# Shaping a minibinder against RadC

A surface that mixes charges with greasy patches poses a chemical problem: a binder must cover the nonpolar atoms while giving a partner to every polar group it takes out of water. Our target, the DNA repair protein RadC, offers such a surface, built from a helix and neighboring strands and loops.

Target sequence: MAKKSCFDGEVYKGYKISLKLVREGLEEYEPYTIESPMDVYRFMRDLEDSDRERYFTIFLDVKNNVIGCEEAFVGALGRAVVHPREVFKSALTCSAASIIAVHNHPSGDPRPSPEDKIMTQKLYVCGDLLGIKVMDSIIIGHRSFYSFREGRVRKVEDSEGEEEQTGSGKNQLGLWEEG

Starting 68-residue binder: MRPLSPRGRRLMRRAEEILREKGVDDPEIMDRLYRYLAANPDISEDRVLFLANMLVGADDDEIEALLQ

Predicted starting complex, target first:
Amino acid sequence: MAKKSCFDGEVYKGYKISLKLVREGLEEYEPYTIESPMDVYRFMRDLEDSDRERYFTIFLDVKNNVIGCEEAFVGALGRAVVHPREVFKSALTCSAASIIAVHNHPSGDPRPSPEDKIMTQKLYVCGDLLGIKVMDSIIIGHRSFYSFREGRVRKVEDSEGEEEQTGSGKNQLGLWEEG
Amino acid sequence: MRPLSPRGRRLMRRAEEILREKGVDDPEIMDRLYRYLAANPDISEDRVLFLANMLVGADDDEIEALLQ
């Protein structure tokens, strides 16, 4: 019987890795196009009523149509802690051209905290490096929002903030709670 | 300190206008921002605008974190 050498019997294997977009539970949706910070507020207006801080990322295509929305991980101390790796992993997976960050302040005051500023800069720096533009970061308060791009608070009139029928049809993107 | 390129100087002027409009006239902040732009010559205009907006009302710890 021939003697088996360790090199003859050893096989080193690596995995071939591929990524696939899996669309689960999709229903037909009309496009929603983001053209202004007010459009973000309208898209996310239910966040105004949240009793806790929630952080979302809106994923956009090259035409600024919403292609997805994902809630970020919330840290153990009740503060929203957004990890750029998690945000951009999802953005890369869905081939987003750009993103918008959104969160709320349950206090009703949309002005950014020091931590909001630092987190927003981290996302923006990462977006520049990855070629996935951060178009804006929006903080939702009580009938108001702050836009980092504009650097100011906007007050929302009752009629301005209401969802209106557009030529694009129904929007069912409340599904960020469903996936 | 390394002088800014013509693009860098334009971006610095845009940032200074934002800061001054919002009541920020602190020469220390302007010097720190100048140094940051000089160290980051490829910075996008949007990053500079966001950064200027974030520096409004920032305390010393925030400024240090935002500008390095």

Nothing here was measured: structures and effects on binding all come from computation. Each round makes substitutions in the best binder so far, the incumbent, and is compared with it.

## Round 1: F50M, N53Y, A58D

In the binder's third helix, F50 packs against target Y124, F148 and R149, while N53 hydrogen-bonds to the backbone of the last two. Loop residue A58 grazes target K117. Predicted affinity falls, and the variant has no reliable pose. Losing the asparagine's backbone bonds may matter, but three simultaneous changes obscure the cause.

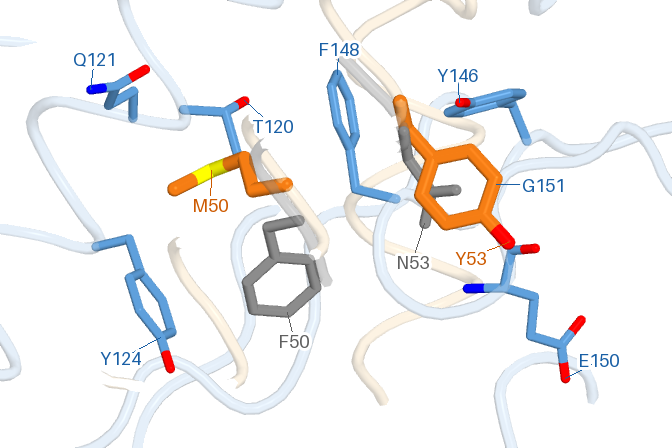
F50M and N53Y overlaid on the earlier pose near target Y124, F148 and G151, with old side chains gray, new ones orange and target residues blue. The close-ups each come from a single predicted structure, whose polar contacts are dashed; the text follows the consensus of the predictions, so the two can differ.

## Round 2: N53H, L66S

Besides its backbone bonds, N53 rests on target G151; L66, in the fourth helix, lies against target K117 and Q121. Again predicted affinity falls. The model cannot place this variant with confidence. Histidine may reproduce the amide's geometry poorly, or serine may cover too little surface.

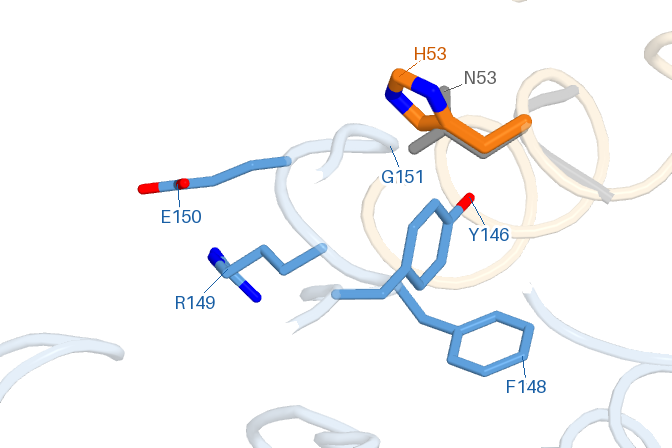
N53H overlaid on the earlier pose, beside target F148, R149 and G151.

## Round 3: K22R

K22, in the first helix, hydrogen-bonds to the backbone of target G151. With arginine, predicted affinity falls. The charge is preserved, and without a trustworthy pose the loss is unexplained.

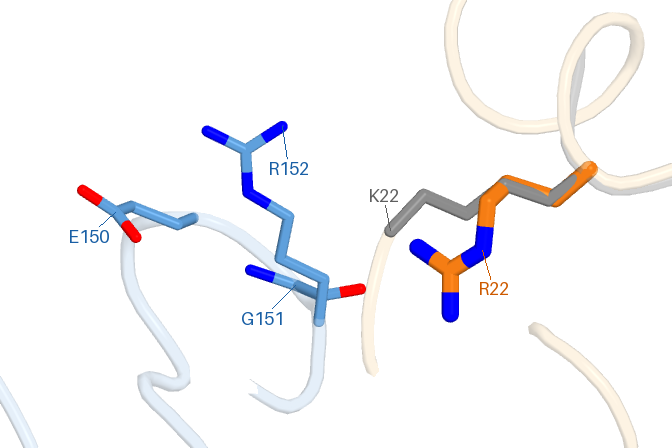
K22R overlaid on the earlier pose, with target E150, G151 and R152.

## Round 4: K22S, V56D

This pair changes K22, the partner of target G151, and loop residue V56, whose backbone bonds to target K117. The result is a fall in predicted affinity, with no dependable pose. Serine may be too short to reach G151, though the new aspartate could equally be responsible.

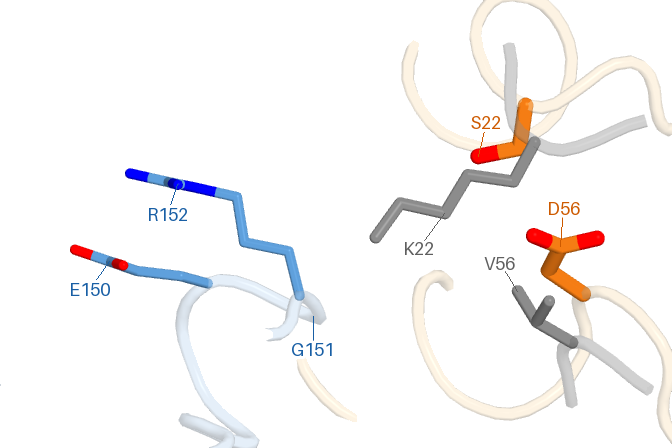
The K22S, V56D variant near target E150, G151 and R152.

## Round 5: F50Y, N53G, E62S

F50 and N53 both meet target F148 and R149, and E62, in the fourth helix, packs on target P114 and forms a salt bridge with K117. Predicted affinity falls, and the placement is uncertain. Glycine has no amide side chain and serine no charge, so two polar anchors may vanish together.

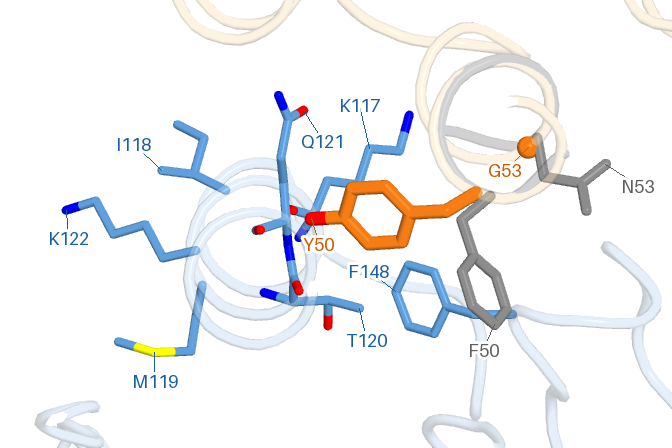
F50Y and N53G overlaid on the earlier pose, near target K117, Q121 and F148.

## Round 6: D42A

Loop residue D42 makes no steady contact with the target. Predicted affinity holds level. Alanine makes none either, and although binder K22 gains a bond to the backbone of target E150, the starting design remains the incumbent.

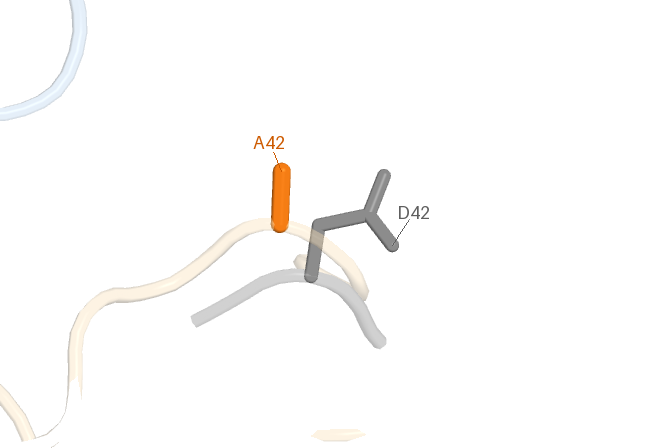
D42A, with no target residue close enough to draw.

## Round 7: D46N

D46, in the third helix, forms salt bridges with target K133 and R149. Predicted affinity rises sharply, making this the new incumbent.

N46 hydrogen-bonds to target R149 and the backbone of V134, and packs on M135. Binder L49 also settles against R149, though some packing by binder R47 and L66 is lost. An amide both donates and accepts hydrogen bonds and costs less to take out of water than a carboxylate, which probably outweighs the salt bridges.

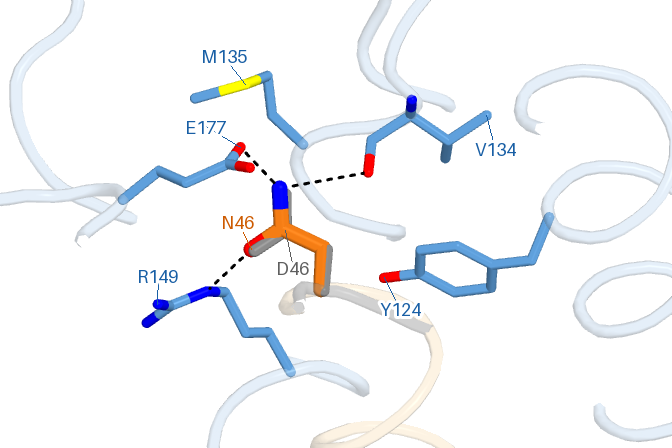
D46N with target V134, M135 and R149, the old binder overlaid on the new pose.

## Round 8: N40H, R47S, F50M

Loop residue N40 has no steady contact. R47, in the third helix, packs on target Y124 and V125 and pairs with D128, while F50 now lies against target T120, Q121, Y124 and F148. Another large rise in predicted affinity follows, and all three substitutions are carried forward.

H40 stays uninvolved. S47 keeps contact with Y124 and hydrogen-bonds to D128, and M50 reaches target Y124, V134, D136, F148 and R149. Binder Y36 gains a bond to target Q121. A flexible methionine beside a small serine may fit more snugly, but neither earns the credit alone; F50M also appeared in round 1, with different partners.

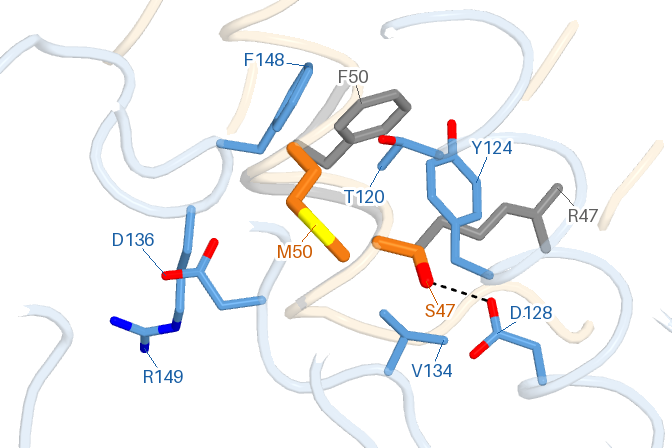
F50M and R47S among target Y124, D128, V134 and F148.

## Round 9: M50R

M50 sits among target Y124, V134, D136, F148 and R149. Predicted affinity falls steeply. No convincing pose emerges, but arginine would plausibly bury a charge in largely nonpolar surroundings, close to the positive R149.

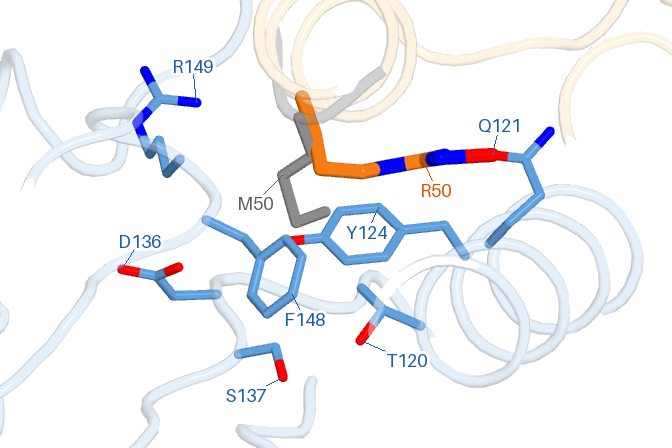
M50R with target Y124, D136, F148 and R149.

## Round 10: N46K

In the current incumbent, N46 packs on target K133 and hydrogen-bonds to R149. Lysine brings a large fall in predicted affinity. It touches target M135 and bonds to the backbone of W176, but puts positive charge near R149. Repulsion is a likely cause, and of the three residues tried here the neutral one fares best.

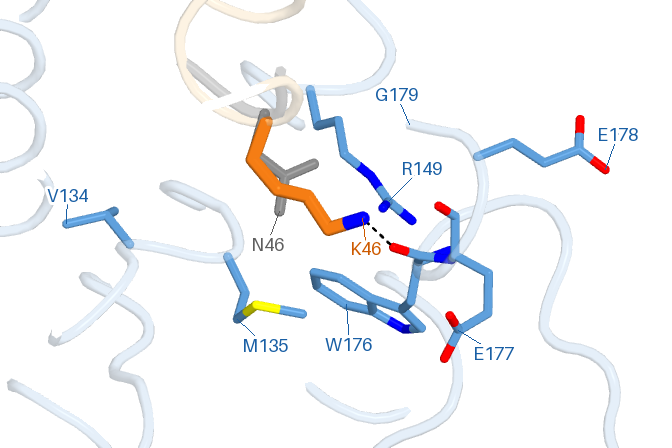
N46K with target M135, R149 and W176.

## Round 11: M54Q

M54, in the third helix, packs against target K117, Y124 and F148, and its backbone bonds to K117. Predicted affinity falls. Glutamine still touches K117 and F148, but trades packing on Y124 for a hydrogen bond. That bond probably does not repay the cost of taking an amide out of water beside aromatic rings.

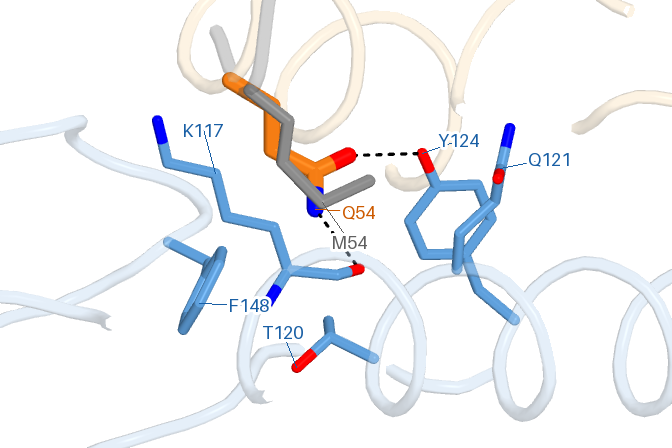
M54Q with target K117, Y124 and F148.

## Round 12: A58S

A58 only brushes target K117. Serine leaves predicted affinity about unchanged, so the incumbent stays. S58 hydrogen-bonds to K117 while binder M54 loses its backbone bond to that residue, apparently an even exchange.

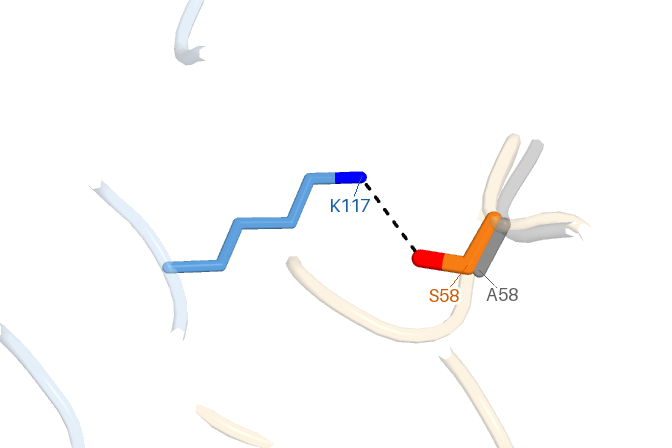
A58S beside target K117.

## Round 13: P3R, A58S

P3, near the binder's N-terminus, has no steady contact, and A58 lies at the edge of target K117. Predicted affinity hardly moves, and neither substitution is kept. The exchange of bonds at K117 recurs, and R3 finds no lasting partner.

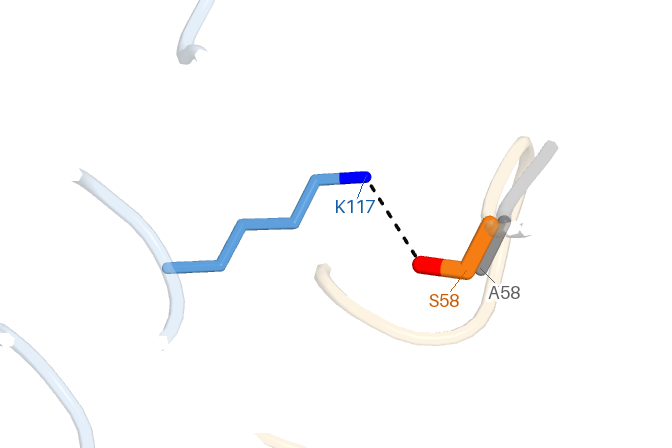
A58S and target K117 in the variant also carrying P3R.

## Round 14: K22R, Y34R

K22 now bonds to the backbone of target E150 and G151; Y34, in the second helix, makes no steady contact. There is no clear change in predicted affinity, and the incumbent stands. R22 keeps only the G151 bond, and R34 remains unengaged. Given round 3, tolerance of arginine at 22 seems to depend on the rest of the binder.

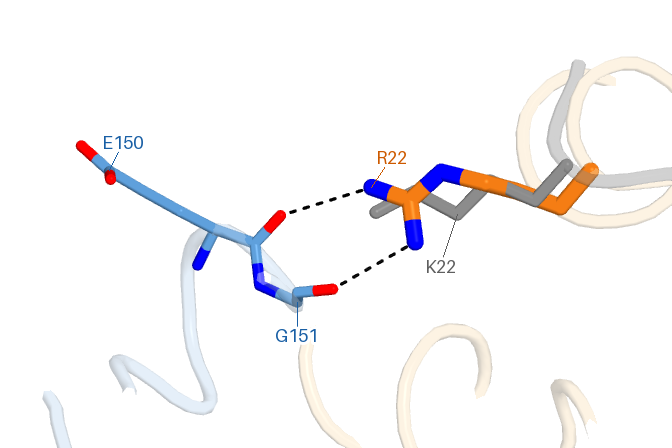
K22R beside target E150 and G151.

## Round 15: Y36F, L49V, A65E

Y36, in the second helix, hydrogen-bonds to target Q121. L49 packs on target R149, and A65, in the fourth helix, skims I118 and Q121. Predicted affinity stays about level, so nothing is carried forward. F36 lacks the hydroxyl and loses the bond, V49 still meets R149, and E65 packs on I118. Small gains and losses may cancel.

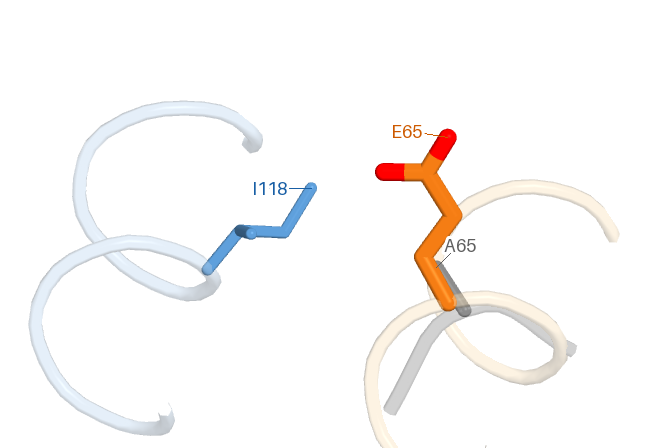
A65E beside target I118.

## Round 16: D42A, L49I

D42 now just reaches target D128, and L49 rests on target R149. Predicted affinity rises, and this variant becomes the incumbent.

A42 lightly touches target D128 and L129, I49 keeps the R149 contact, and binder N46 regains packing on target M135. Removing an acid near D128 may ease repulsion, or isoleucine may sit better against the arginine. D42A alone made no difference in round 6, but that was another background, so the credit stays unassigned.

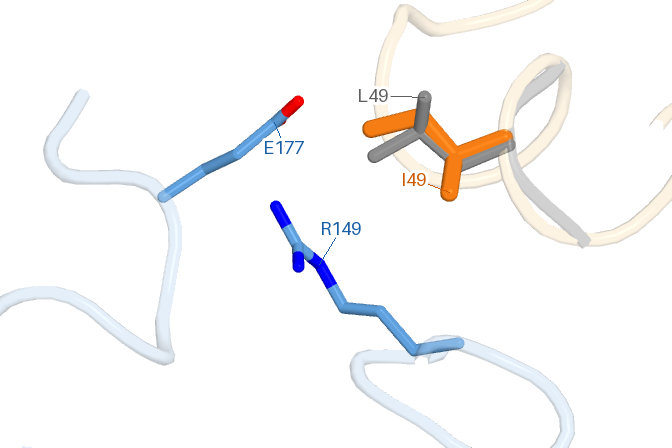
L49I with target R149 and E177.

## Round 17: L51Y

L51, in the third helix, makes only glancing contact with target Q121 and Y124. Predicted affinity falls. Tyrosine packs on Q121 and hydrogen-bonds to it, but three binder contacts disappear: Y36 with target Q121, N46 with the M135 backbone, and M50 with V134. The larger ring seems to gain its contact by unsettling its neighbors.

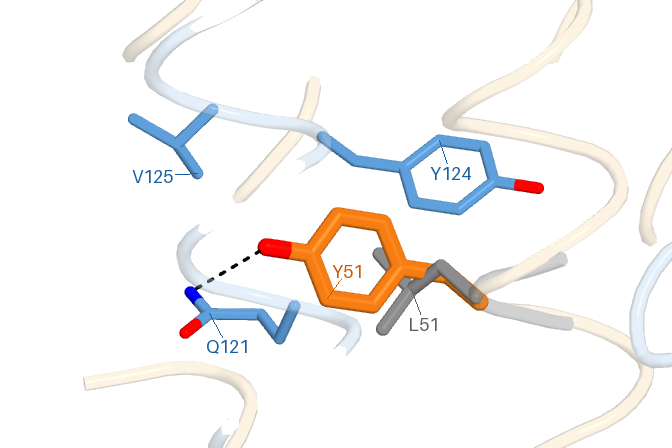
L51Y with target Q121, Y124 and V125.

## What this target wants

The best design is that of round 16, carrying N40H, D42A, D46N, R47S, L49I and F50M. Its predicted affinity is far above the starting design's, and its interface is modelled with confidence.

Final sequence: MRPLSPRGRRLMRRAEEILREKGVDDPEIMDRLYRYLAAHPAISENSVIMLANMLVGADDDEIEALLQ

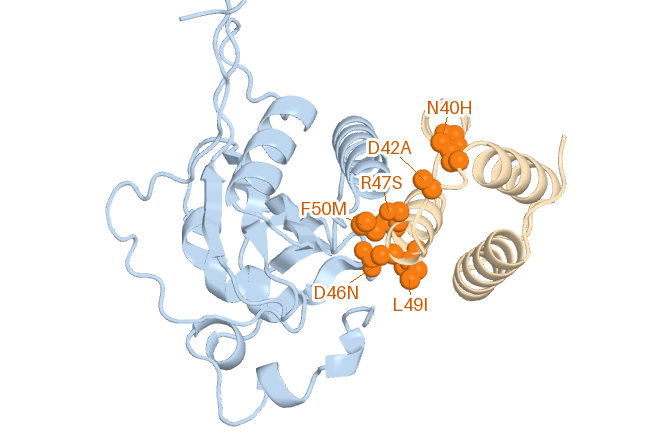
The final complex, with the target pale blue, the binder pale orange and side chains that differ from the start as orange spheres.

The binder's third helix carries most of the interface. The predictions favor a neutral amide at 46, bonding to target R149 and the backbone of V134 and M135, and flexible nonpolar methionines at 50 and 54 against target Y124 and F148. Serine at 47, facing target D128, and isoleucine at 49, on R149, belong to the favored combination, though neither was tested alone. N53 bonds to the backbone of target F148 and R149; every variant replacing it fared worse, always with other changes present.

Around this core, the predictions support keeping binder K22 at the target's E150–G151 backbone, E62 paired with K117, and L66 against K117, I118 and Q121. They disfavor positive charge at 46 or 50, a polar replacement at 54 and a bulky ring at 51, where a new hydrogen bond comes at the expense of existing contacts.